The target is a CSD domain-containing protein from Aspergillus.

Target sequence: MSTATLPVLTKTPFSQSHTMSNRQYGTVKWYNDEQGFGFITSDFGGELILRHQSIADASSLKEGMKVSYEAIQGPILLMADQVQLEE

Starting nanobody, numbered sequentially along the chain: QWQLVESGGGLVQAGGSLRLSCTASGFTVSDNVTGWYRQTAGNEREWVAFIFSNGGTKYADSVKGRFTISRDNAKNTVYLQMNSLKPEDTAVYYCAAYSPYSTDSSWGQGTPVTVSS

Predicted complex (target, then binder):
């Protein structure tokens, strides 16, 4: 249906491609390596929960590092998933 | 199944104190991150305090010096001692727990706290 002619994987309805092709960006507010828990401050403001199991590259994240992530709704607050260190 | 039950909310005058309790079942609080959140009349949810598996704590700036989070591992219960209460502390307080190692998490139904001036 949405793929009548072709442009499915990379250029599906461009009205949505910005959200599918882009990640949100933010900065690690704090992260406790031993507890696997912390927070990211979004570039738009607001905060997301950062958990060890959501860090894609197995790196130790530290306060002040820039990251990209996908925001997902957690039980009470937004949570970051597929968190990657930006360079 | 992770379950959390809050208690201890109520009506209190400004300057007063209240202690909230959060009893967990289905998991051990000392193995996870447990904390308190609150939702105010403006529907903003904000974190208040966390206690980590090693006993370390973290507080929101708005409650530092007035609120203390603690736990009793034998009772599998986390507490929030709220002192010097202000009208802006009026909110529904939720206990929540998060596993750092999995997607497991849970929150309670909330316990309302009203601080009158």
């Amino acid at each position: 249906m949405s793929t009548a002619t072709l442009p499915v994987l990379t250029k599906t309805p461009f009205s949505q491609s910005h959200t599918m092709s882009n990640r949100q960006y933010g900065t690690v507010k704090w992260y406790n390596d031993e507890q696997g828990f912390g927070f990211i401050t979004s570039d738009f403001g607001g905060e997301l929960i950062l958990r060890h199991q959501s860090i894609a590259d197995a790196s130790s994240l530290k306060e002040g590092m820039k990251v990209s992530y996908e925001a997902i709704q957690g039980p009470i607050l937004l949570m970051a998933d597929q968190v990657q260190l930006e360079e | 199944q992770w379950q959390l039950v809050e208690s201890g909310g109520g009506l209190v005058q400004a300057g007063g104190s209240l202690r909230l309790s959060c009893t967990a079942s289905g998991f051990t609080v000392s193995d996870n991150v447990t904390g308190w959140y609150r939702q105010t009349a403006g529907n903003e949810r904000e974190w208040v305090a966390f206690i980590f598996s090693n006993g370390g704590t973290k507080y929101a700036d708005s409650v530092k010096g007035r609120f203390t989070i603690s736990r009793d591992n034998a009772k599998n219960t986390v507490y929030l001692q709220m002192n010097s209460l202000k009208p802006e502390d009026t909110a529904v307080y939720y206990c929540a727990a998060y596993s750092p190692y999995s997607t497991d998490s849970s929150w309670g139904q909330g316990t309302p706290v009203t601080v009158s001036s």

All structures and binding outcomes here are computed rather than measured.

Does D to N at position 104 cost us anything in binding to the target?

Prediction: No cost; binding holds. In the binder's CDR3, D104 only grazes the target's R51, while N104 makes a backbone hydrogen bond to it. The negative charge appears dispensable, but the starting sequence remains the best design so far.

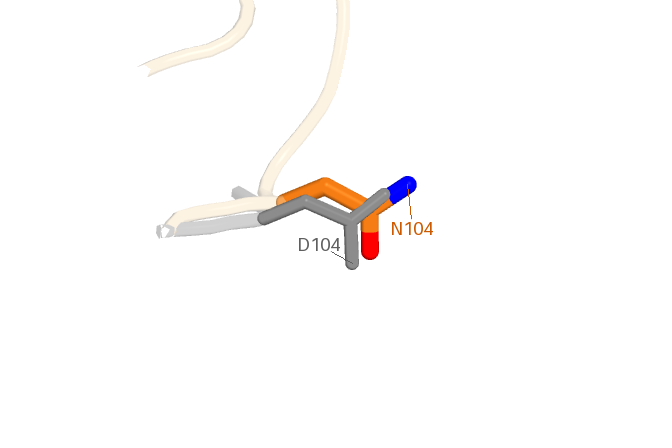
D to N at position 104, old side chain gray and new orange, with no target residue (otherwise blue) close enough to draw. In every panel, a dashed line is a polar contact in that particular model; only those that persist from model to model count as bonds in the text.

Is N to F at position 32 a neutral change as far as binding goes?

Prediction: Yes, neutral. Neither side chain at this CDR1 position keeps a steady hold on the target, which probably explains the tie. The binder's W47 picks up the target's W30 to no clear benefit, and we leave the mutation behind.

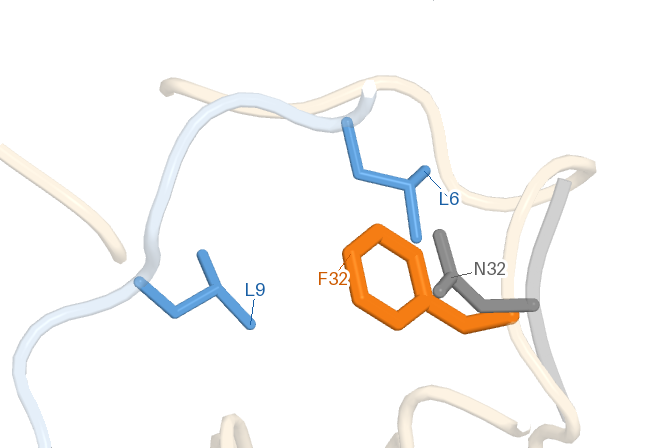
N to F at position 32, with the old binder laid onto the new pose, beside target L6 and L9.

Would you keep or drop the variant with Y to Q at position 98 and D to E at position 104?

Prediction: Drop it; binding suffers. In CDR3, Y98 rests against the target's F37 and I49, and the variant cannot be placed reliably. Polar glutamine may suit that greasy patch poorly, but this round cannot separate the two mutations.

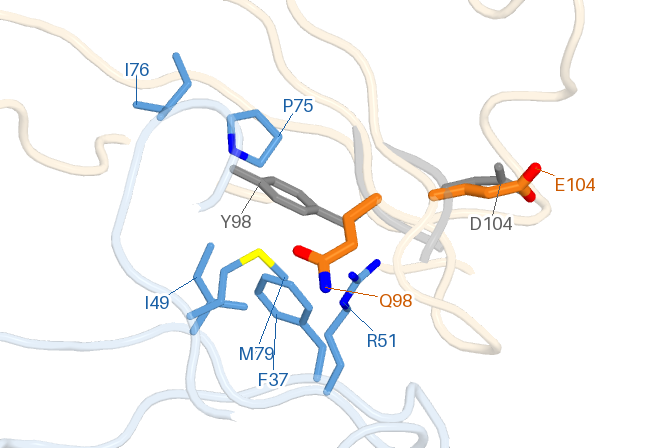
Y to Q at position 98 and D to E at position 104, overlaid on the earlier pose, with target F37, I49 and R51.

Pick the word for binding after F to H at position 52: stronger or weaker?

Prediction: Weaker. F52, in CDR2, lies against the target's W30, Q35 and F37. With histidine, no convincing complex emerges, suggesting that a smaller, more polar ring is a poor partner for this aromatic surface.

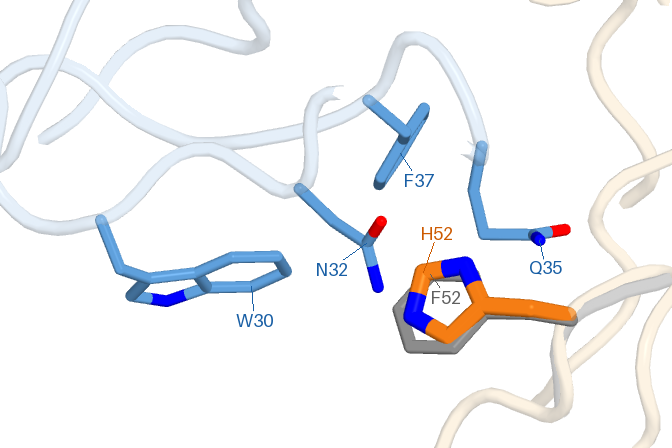
F to H at position 52, overlaid on the earlier pose, with target W30, N32, Q35 and F37.

Does S to T at position 102 cost us any binding?

Prediction: No cost; binding stays about level. This CDR3 residue keeps its backbone hydrogen bond to the target's R51 and adds another to Q53. The extra bond brings no evident advantage, so serine stays.

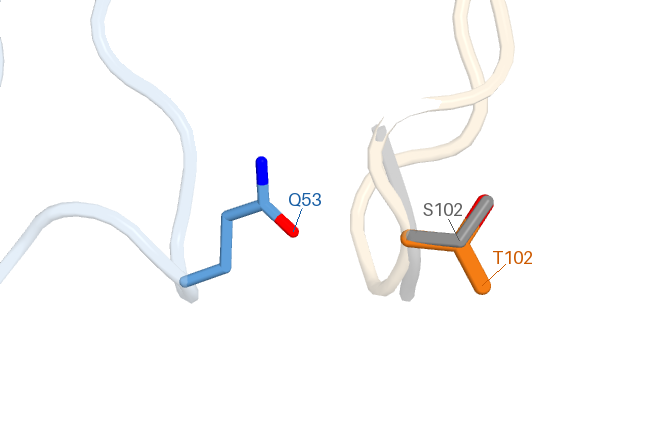
S to T at position 102, with the old binder laid onto the new pose, beside target Q53.

Is F to I at position 50, together with K to M at position 58, neutral for binding?

Prediction: No, it's detrimental. In CDR2, F50 covers the target's F37 and F39, while K58 leans on its W30. The variant's placement is uncertain, and either mutation could be responsible.

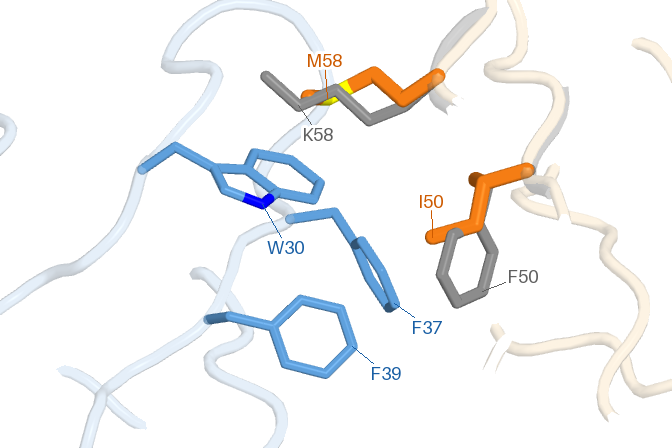
F to I at position 50 and K to M at position 58, overlaid on the earlier pose, with target W30, F37 and F39.

Would you keep F to R at position 50 or drop it?

Prediction: Drop it; binding suffers badly. The ring that met the target's F37 and F39 is gone, and no dependable pose remains. Burying a charged side chain against those nonpolar rings is probably costly.

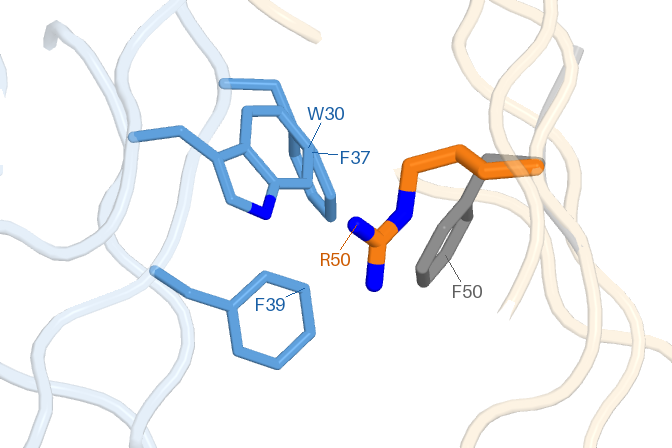
F to R at position 50, overlaid on the earlier pose, with target W30, F37 and F39.

With N to Y at position 54 and S to Y at position 102, is binding stronger or weaker?

Prediction: Stronger. In CDR2, N54 only skims the target's E34 and Q35, whereas the larger Y54 settles against target N32 and E34 and hydrogen bonds to that asparagine. Binder position 102 keeps its backbone bond to target R51. Neighboring contacts shift too, with the binder's F52 trading target F37 for N32.

The new contacts point toward Y54, though this round doesn't isolate it. Both mutations enter the best design so far.

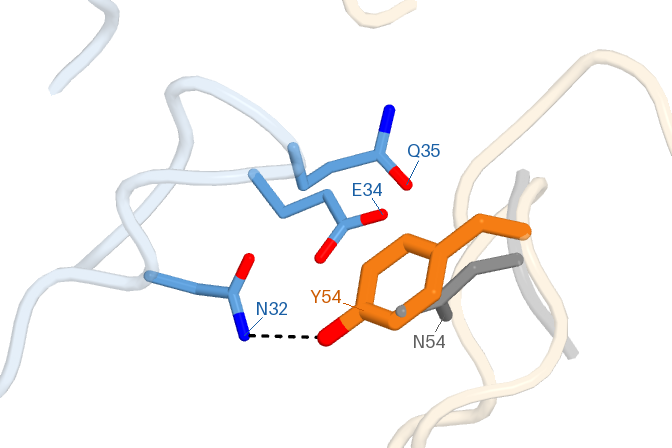
N to Y at position 54, with target N32, E34 and Q35.

Does F to L at position 50 cost us anything?

Prediction: Yes, a great deal of binding is lost. F50 now touches the target's W30, F37 and F39, and the leucine variant finds no reliable fit. Since leucine is also hydrophobic, the flat aromatic shape seems to matter as well as greasiness.

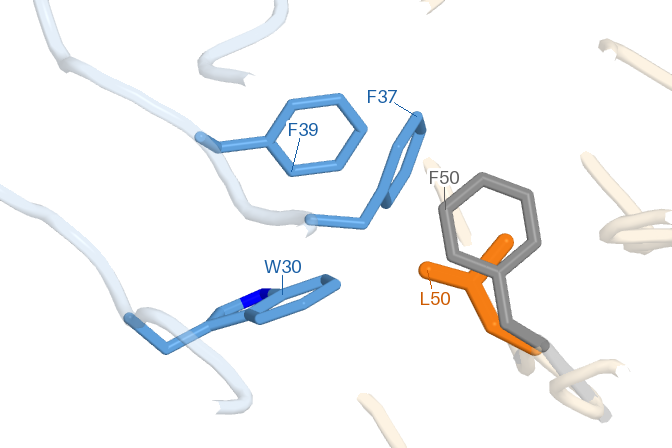
F to L at position 50, overlaid on the earlier pose, with target W30, F37 and F39.

Is Y to H at position 98 a neutral change for binding?

Prediction: No, it's beneficial. Y98 touches the target's F37, I49, I76 and L77, while H98 retains only F37. Elsewhere, binder Y37 meets target I76, binder W47 hydrogen bonds to target E47, and binder D61 forms a salt bridge with target K29, although the binder's Y54 and S105 lose some packing.

A smaller ring may let the framework sit more snugly. H98 joins the best design so far.

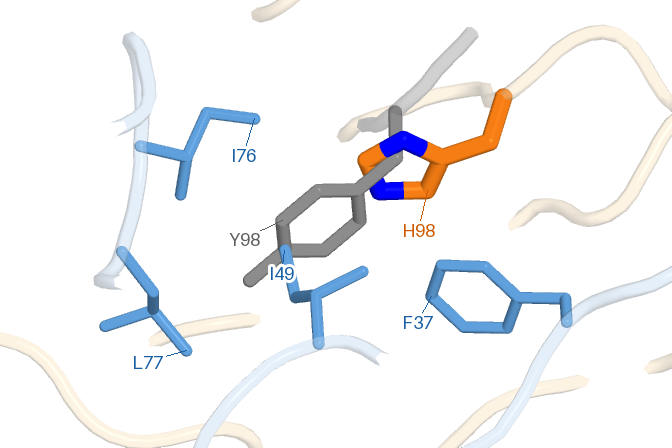
Y to H at position 98, with target F37, I49, I76 and L77.

Would you keep or drop F to V at position 52?

Prediction: Drop it; binding falls sharply. Here F52 spans the target's W30, N32 and Q35. Short, branched valine probably cannot cover that surface, and the variant yields no trustworthy complex.

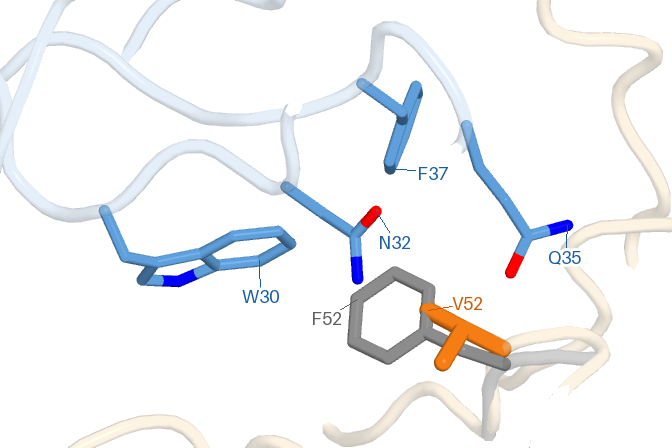
F to V at position 52, overlaid on the earlier pose, with target W30, N32, Q35 and F37.

Which word fits binding after N to Y at position 32: stronger or weaker?

Prediction: Neither; about equal. Both residues merely brush the target's Q35, so the added ring seems to have little to do. The binder's W107 loses touch with target P75, and the mutation is not carried forward.

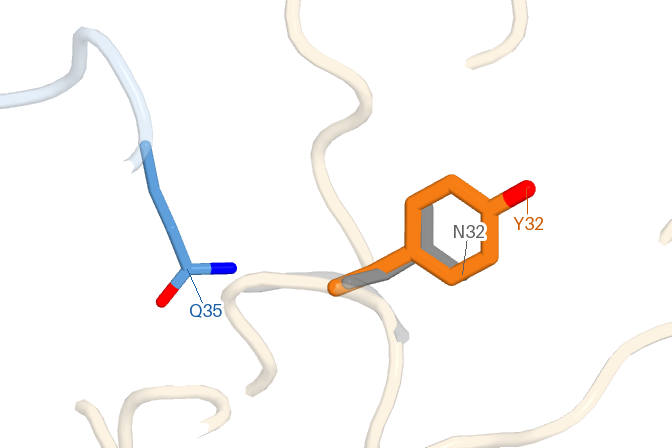
N to Y at position 32, with target Q35.

Does Y to S at position 102 cost us any binding?

Prediction: No, it gains binding. The backbone bond to target R51 survives, as it does with every residue tried here. Binder Y54 regains target E34, binder H98 regains I49, and binder Y37 moves from target I76 to F39, while the salt bridge to target K29 disappears.

The local contact doesn't explain the gain, but the result supports Y54 as the useful half of the earlier pair. S102 returns in the best design so far.

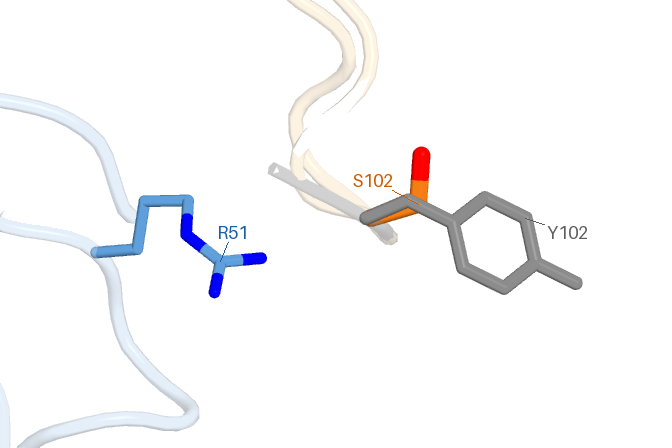
Y to S at position 102, with the old binder laid onto the new pose, beside target R51.

Is S to D at position 53 neutral as far as binding goes?

Prediction: No, it's highly detrimental. In CDR2, S53 makes both backbone and side-chain hydrogen bonds with the target's Q35. Aspartate still touches Q35 but keeps only the backbone bond, and the binder loses packing on target E34, I76 and M79. A negative charge near E34 may add to the penalty.

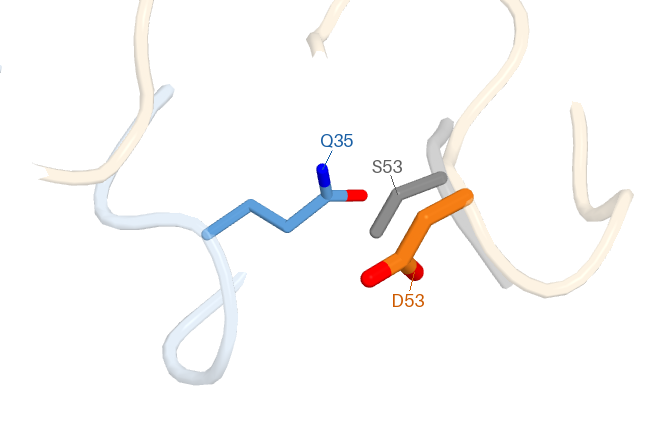
S to D at position 53, with the old binder laid onto the new pose, beside target Q35.

Would you keep K to S at position 58 or drop it?

Prediction: Drop it; binding suffers severely. K58 lies against the target's W30, and with serine the binder cannot be positioned with confidence. Lysine's long chain and positive charge can both suit a tryptophan ring, so losing either could explain the drop.

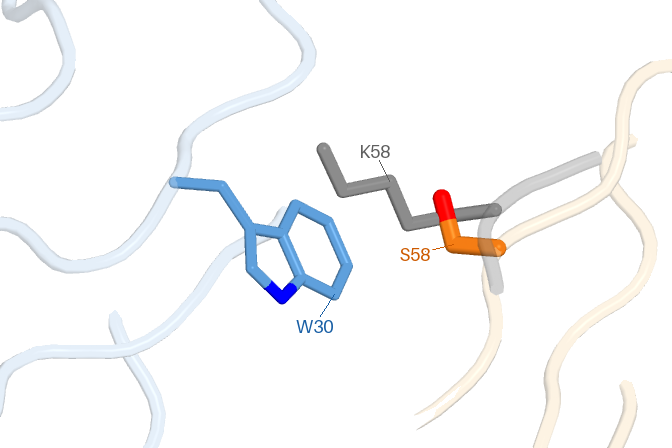
K to S at position 58, with target W30.

After S to N at position 105, is binding stronger or weaker?

Prediction: Weaker. This CDR3 position touches the target's I76 either way. The framework gains contacts with target I76 and K29, but binder Y54 lets go of target N32 and E34, apparently a poor trade. Serine stays.

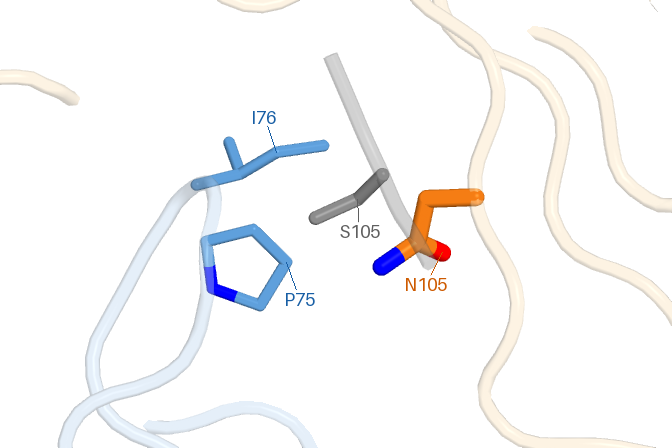
S to N at position 105, with target P75 and I76.

The best design overall carries N to Y at position 54 and Y to H at position 98. It is predicted to bind far better than the start, with a confidently modelled interface.

Final sequence: QWQLVESGGGLVQAGGSLRLSCTASGFTVSDNVTGWYRQTAGNEREWVAFIFSYGGTKYADSVKGRFTISRDNAKNTVYLQMNSLKPEDTAVYYCAAHSPYSTDSSWGQGTPVTVSS

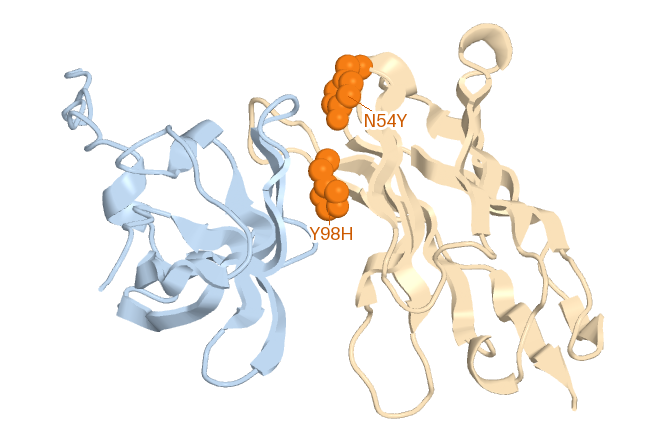
The final complex, target pale blue and binder pale orange, with the side chains that differ from the start as orange spheres.

So what does this target want from a binder? The predictions favor covering its aromatic strand residues, W30, F37 and F39, with phenylalanines at binder positions 50 and 52 and lysine at 58, supported by V33, Y37 and W47. Along the target's N32, E34 and Q35, they favor a small hydrogen-bonding serine at binder position 53 and, most likely, a far-reaching tyrosine at 54.

In CDR3, they prefer compact residues: histidine at 98 against target F37, I49 and I76, serine at 105, and serine at 102, where threonine also looks tolerable. Binder position 32 offers little predicted gain. The changes to avoid are non-aromatic residues at 50, smaller or more polar ones at 52, aspartate at 53, serine at 58 and asparagine at 105.